User: The target is a DUF3828 domain-containing protein from Sphingobacteriales: MNKSFYILFLFITNSVYGQSDQKYWDNWNKNYPEVDIVSILKQEKLYADSIEKNPAIPRYYSRLDNYRFKAVYLGKTRATSQEVITSMKNVYKLFTGNASRLDGMIESEVLFKIGQEETWMPVQPQILEALKKEVKKGNMLTVYCLHFNEHNSKNILYNTFLISEFYK
The starting design is a 65-residue minibinder: MPTGIKVFLAMLGDEVKEAYESSSNKEEFKAKIAKLAEANKLRFKGLQDDEQIDLVVEEALKLLS

Predicted starting complex, target first:
């Protein structure tokens, strides 16, 4: 086998590796449309304000959506408040029938910057470990998340983002 | 192991183990993992395609066998 044929074989092998990684992220990108999260949060606030002024509209609503957006990792961690845990479990139970799937998965939050706002995002221990190992403070990520939106009967609006994956 | 697969295996570990123990071959195990992924699709929309299920099966087998 001449040297030219040997070199071509190596290039083919490397191309196969690249396709595998690309297919993983293509699938995540396909199923998590990229959104303008600042615009979404603004629209959520405006809607909540409008229904709070209109007694004809029911107070309670919830939403559970998948999408991706860019956020800046700020490197801080805290315990998730019971108030936030309860909201997430309420929403998850309504859409899936099984809030216990969140047990042990949402106990910690990590701080991100989204636009001009800082927001705490719940993370499963596996995501927390990966963030600490792979991402430096101040780095921008693409986060693939499940958006837990709830407006309750006391007019409290929750917007909580549970991370399922991230791309550096 | 991709982090999204780590999350899947940690959240659904008992069901994955049960699927492994109740399966006679890889194709049967894969079918049960696909059903489990579909039942939890709101959390794992990034893992629904056949190729993603193959990756989940590969990583699960490294842990269980």
């Amino acid at each position: 086998m001449n040297k030219s044929f040997y070199i071509l074989f190596l290039f083919i092998t490397n191309s196969v590796y690249g396709q595998s990684d690309q297919k993983y992220w293509d699938n995540w990108n396909k199923n998590y449309p990229e959104v303008d999260i600042v615009s979404i949060l603004k629209q959520e606030k405006l809607y909540a304000d409008s229904i709070e002024k209109n007694p004809a509209i029911p107070r309670y609503y919830s939403r559970l959506d998948n999408y991706r957006f860019k956020a800046v990792y700020l490197g801080k961690t805290r315990a998730t408040s019971q108030e936030v845990i309860t909201s997430m479990k309420n929403v998850y139970k309504l859409f899936t029938g099984n809030a216990s799937r969140l047990d042990g998965m949402i106990e910690s939050e990590v701080l991100f910057k989204i636009g001009q706002e800082e927001t705490w995002m719940p993370v499963q221990p596996q995501i927390l470990e990966a963030l600490k190992k792979e991402v430096k403070k101040g780095n921008m990520l693409t986060v693939y998340c499940l958006h837990f939106n709830e407006h309750n009967s006391k007019n409290i609006l929750y917007n909580t983002f549970l991370i399922s994956e991230f791309y550096k | 192991m991709p982090t999204g697969i780590k999350v899947f295996l940690a959240m659904l570990g008992d069901e994955v183990k049960e699927a492994y123990e109740s399966s006679s071959n890889k194709e049967e195990f894969k079918a049960k993992i696909a059903k489990l992924a579909e039942a939890n699709k709101l959390r794992f929309k990034g893992l629904q395609d056949d190729e993603q299920i193959d990756l989940v099966v590969e990583e699960a087998l490294k842990l269980l066998s």
How does it sit?

Model: Every structure and binding outcome here is computed by a model, not measured. The binder's first helix lies against the target's R101, M105 and Q124 to I127. Its second helix makes backbone hydrogen bonds to the target's W28, N31, Y32, N66 and S164, and its third begins beside the target's K23, Y24 and N27.

User: What does T3M/G4L/F44W/E51Y do?

Model: T3 rests on target I127, G4's backbone bonds to E165, F44 grazes Y32, and E51 pairs with K23. Predicted binding is much weaker, and no reliable pose emerges. Leucine may crowd the close backbone approach at position 4, but any of these changes could be responsible.

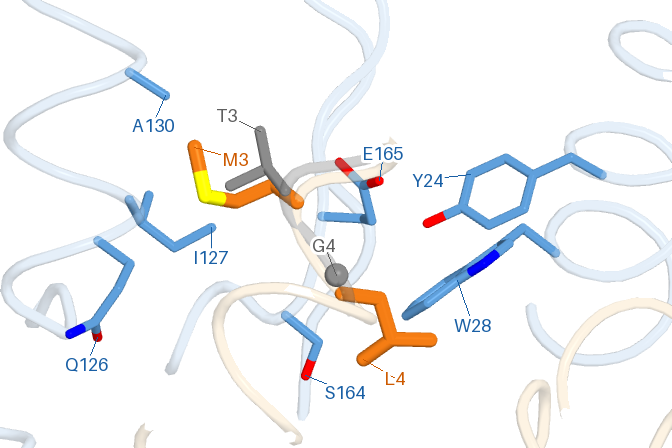
G4L and T3M overlaid on the earlier pose near target I127 and E165, with old side chains gray, new ones orange and target residues blue. Only one of the repeated predictions is pictured each time, with dashes for its possible hydrogen bonds; the text follows the consensus of the predictions, so the two can differ.

User: And A10S/L12F/E15D/R43K?

Model: A10 touches target Q126, L12 and E15 meet R101, and R43 hydrogen-bonds to Q124 and S164. This ranks far worse than the start. The model cannot place the binder confidently, so contacts offer no explanation.

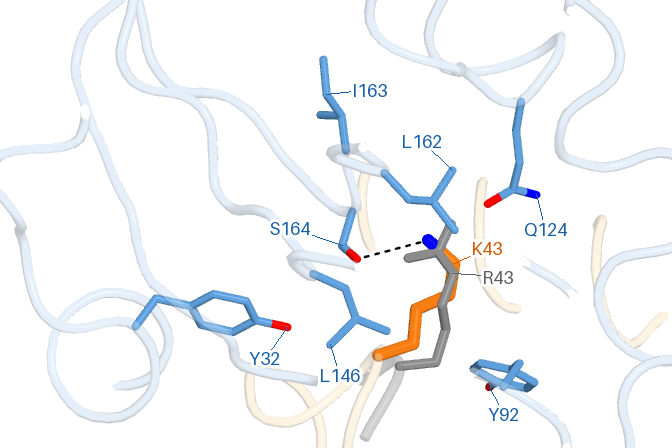
R43K near target Q124, L162 and S164.

User: What about I5R/V7W/A10G/E15D?

Model: I5 brushes target Y24, V7 sits against Q124 and I127, A10 meets Q126, and E15 forms a salt bridge with R101. Predicted affinity decreases sharply, again without a dependable pose. Glycine might loosen the helix, and the shorter aspartate might miss R101.

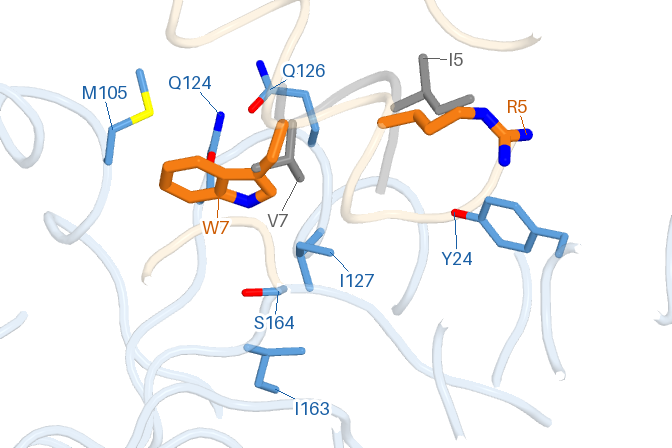
V7W and I5R overlaid on the earlier pose near target Y24, Q124 and I127.

User: What happens with R43L alone?

Model: R43, in the second helix, lies against target L162 and bonds to Q124 and S164. The modelled interface improves greatly, making this the running best. Leucine keeps the backbone bond to S164 and contacts Y92, while binder N40 gains a hydrogen bond to target R101. A nonpolar side chain probably suits this spot better than a positive charge near R101.

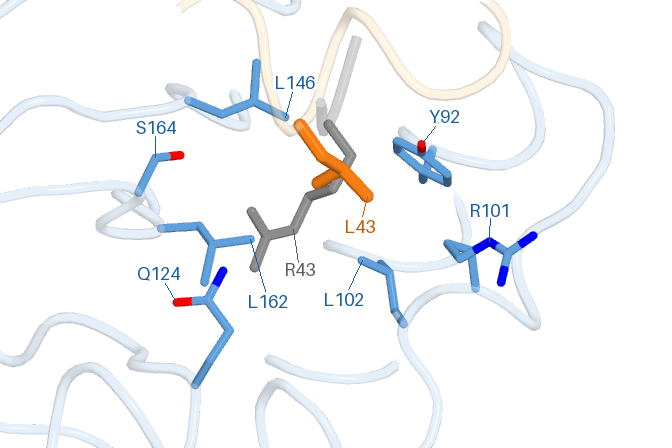
R43L among target Y92, R101, L162 and S164.

User: From there, P2L/V7W/K62Y?

Model: P2 touches target Y24, V7 meets Q124 and I127, and K62 barely reaches N14. The predicted effect is strongly negative. L2 stays on Y24 and Y62 finds no lasting partner. W7 reaches Q126 and S164, but the pose shifts, suggesting that tryptophan is too bulky here.

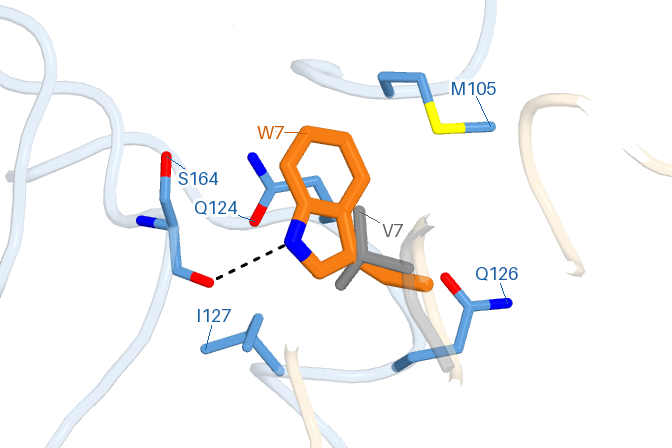
V7W beside target Q124, Q126, I127 and S164.

User: How does P2F/G4A/M11E fare?

Model: P2 rests on target Y24, G4 bonds to E165, and M11 lies against R101 and M105. Predicted binding is stronger, and all three changes join the running best. F2 spreads across target D21, Y24 and W25, A4 adds contact with W28 while keeping its backbone bond, and E11 hydrogen-bonds to Q126. Both the aromatic packing and the new bond may help.

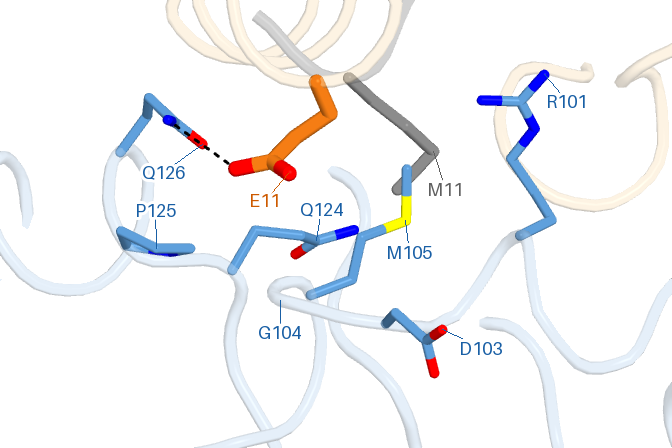
M11E near target R101, M105 and Q126.

User: And V7L/E11D/L43R?

Model: V7 touches target Q124, Q126 and I127, E11 bonds to Q126, and L43 nestles against Y92, R101 and M105. This ranks far worse than the running best. L7 loses I127, the shorter D11 loses Q126, and R43 brings its positive charge close to R101. Repulsion there would fit the earlier gain from leucine.

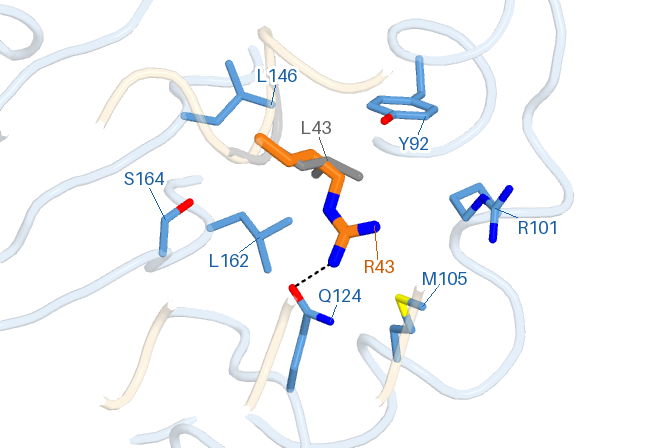
L43R near target Y92, R101 and Q124.

User: What of T3A/Q48S/D49S/Q52N?

Model: T3 lies on target I127 and A130, Q48 has no consistent partner, D49 touches N27 and pairs with K30, and Q52 meets Y24 and N27. Predicted affinity increases, so this becomes the running best. A3 barely contacts the target and S49 gives up the salt bridge, but S48 hydrogen-bonds to N27 and N52 to Y24's backbone. Shorter polar side chains may fit this target helix better, though no change is isolated.

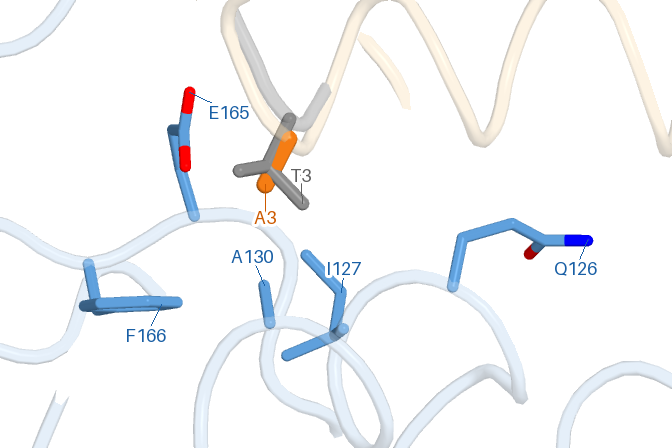
T3A near target I127, A130 and E165.

User: What does L12F/N40H/L43K/K45G do?

Model: L12 and N40 contact target R101, L43 sits against Y92, R101 and M105, and K45 lies on N31 and Y32. The modelled interface deteriorates. F12 still touches R101, but H40 loses its hydrogen bond, K43 turns from Y92 to Q124, and G45 offers only backbone bonds. Lost packing is a plausible cause.

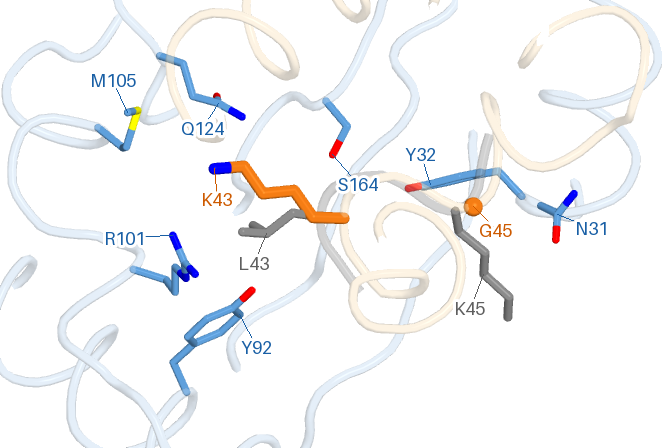
L43K and K45G near target N31, Y32, Y92 and Q124.

User: And L42Y by itself?

Model: L42 touches target Y92 and L146, and its backbone bonds to N66. Predicted binding is about the same, so leucine stays. Tyrosine keeps that bond and L146, trading Y92 for L64, F95 and T96. This largely nonpolar patch seems to accommodate either side chain.

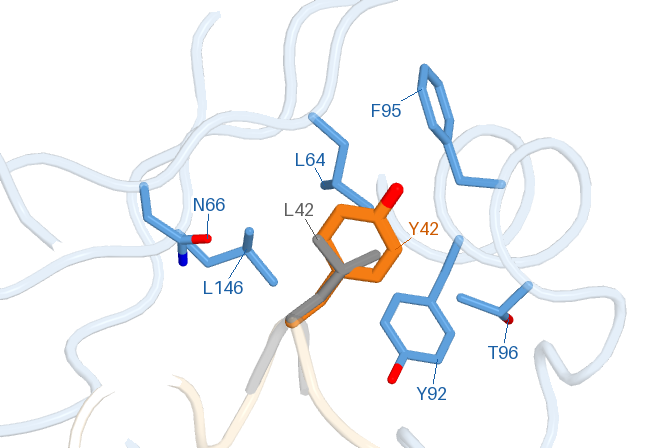
L42Y among target L64, F95, T96 and L146.

User: What about V7H/E15H/L42W?

Model: V7 meets target Q124, Q126 and I127, E15 pairs with R101, and L42 bonds to N66. The design ranks worse. H7 loses I127, H15 loses the salt bridge, and W42 loses the backbone bond. Binder E11 switches from target Q126 to R101, which apparently does not compensate.

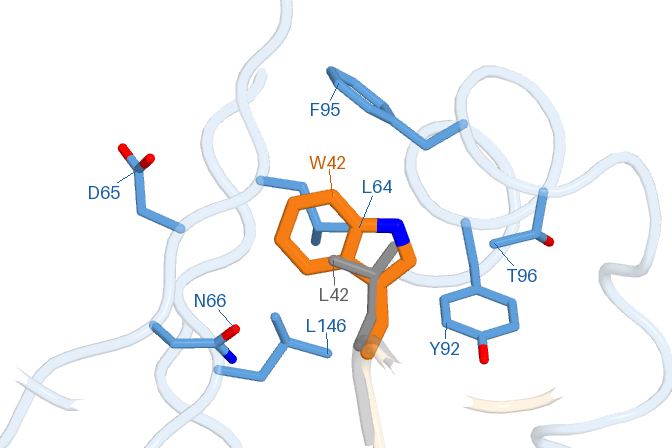
L42W near target L64, D65, N66 and L146.

User: How about V7H/K45I/N52E?

Model: V7 has those same partners, K45 lies on target N31 and Y32, and N52 bonds to Y24's backbone. Predicted affinity decreases steeply. H7 again loses I127, I45 moves its backbone bond from Y32 to N31, and E52 bonds to N27 instead of Y24. Binder L42 also loses its bond to target N66, so the disturbance seems to spread.

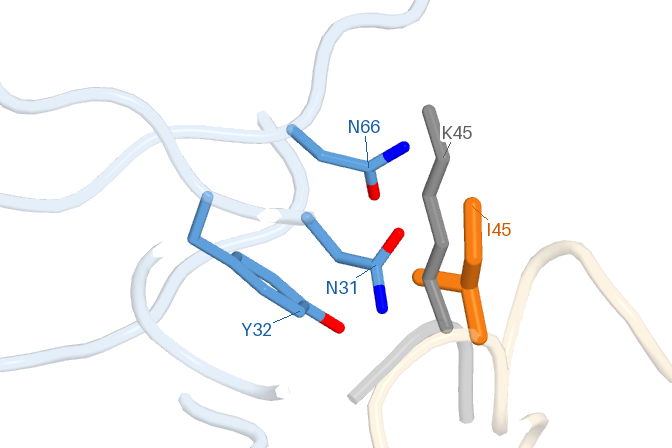
K45I beside target N31, Y32 and N66.

User: And A4G/E11M/N52Q?

Model: A4 touches target W28 and E165, E11 bonds to Q126, and N52 to Y24's backbone. With these starting residues restored, predicted binding is far weaker. G4 loses W28, M11 loses the Q126 bond, and Q52 bonds to K23's backbone instead. Binder L42 also leaves target Y92 and L146. This supports the replaced residues as a group.

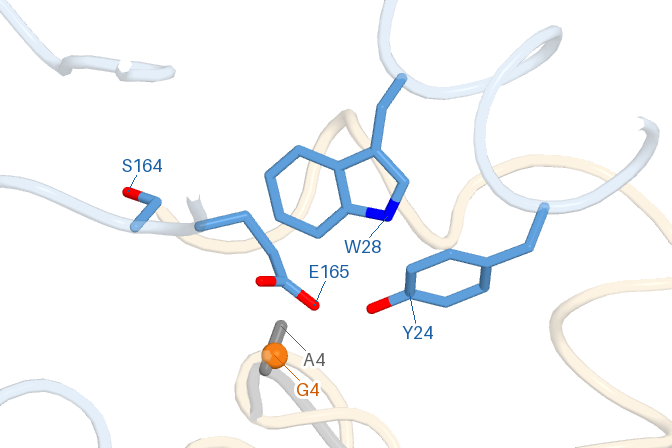
A4G near target W28 and E165.

User: What does A10L do?

Model: A10, in the first helix, rests on target Q126. The predicted effect is roughly neutral, and alanine stays. Leucine keeps Q126 and adds Y6 and F9 near the target's N-terminus. The contacts do not explain why this brings no gain.

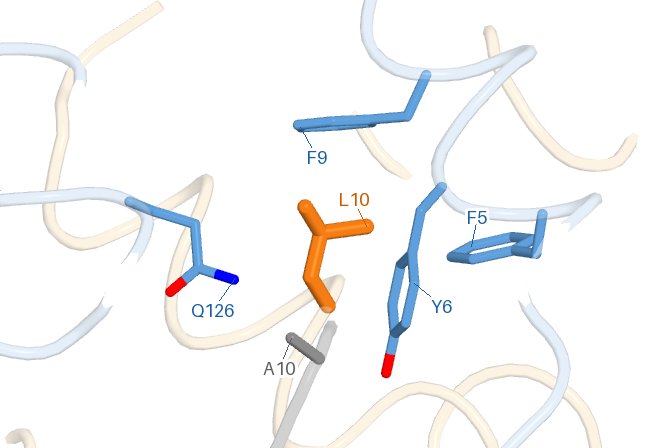
A10L near target Y6, F9 and Q126.

User: And K45F?

Model: K45 lies against target N31 and Y32, with a backbone bond to Y32. The modelled interface is essentially as good as before, so lysine remains. Phenylalanine keeps those contacts and adds backbone bonds to N27 and N31, suggesting that the positive charge is dispensable.

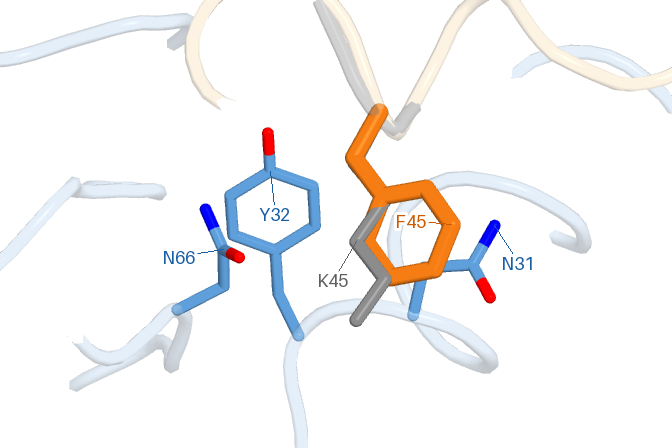
K45F beside target N31 and Y32.

User: What about I5L/N40Q/L47N?

Model: I5 touches target Y24, N40 bonds to R101, and L47 lies on Y24 and W28. The predicted effect is large and negative. L5 keeps Y24, but Q40 loses the hydrogen bond and N47 hardly reaches either ring. A polar amide probably suits this aromatic surface poorly, though position 40 may share responsibility.

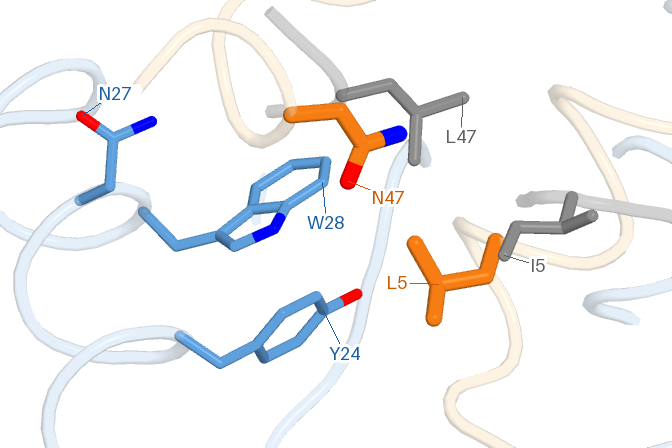
L47N and I5L near target Y24, N27 and W28.

User: Which design is best overall, and what does this target want?

Model: The best carries R43L, P2F/G4A/M11E and T3A/Q48S/D49S/Q52N. It ranks far better than the start, with a confidently predicted interface: MFAAIKVFLAELGDEVKEAYESSSNKEEFKAKIAKLAEANKLLFKGLSSDENIDLVVEEALKLLS

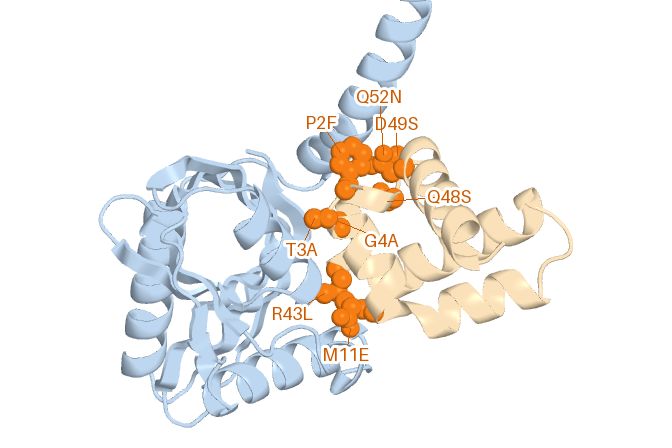
The final complex, with the target pale blue, the binder pale orange and side chains that differ from the start as orange spheres.

The predictions most clearly favor leucine at binder position 43, against target Y92, R101 and M105. Evidence for the other favored residues comes from grouped changes. The target's aromatic Y24, W25 and W28 are covered by nonpolar F2, A4, I5 and L47, with short polar S48 and N52 bonding nearby. Compact V7 fits against target I127, E11 bonds to Q126, and E15 and N40 engage R101.

Positions 10, 42 and 45 each accept a larger side chain without predicted gain. Backbone bonds from binder L42 and L43 to target N66 and S164 look worth preserving. The predictions argue against positive charge at 43 and, less directly, against bulk at 4 or 7 and a polar residue at 47.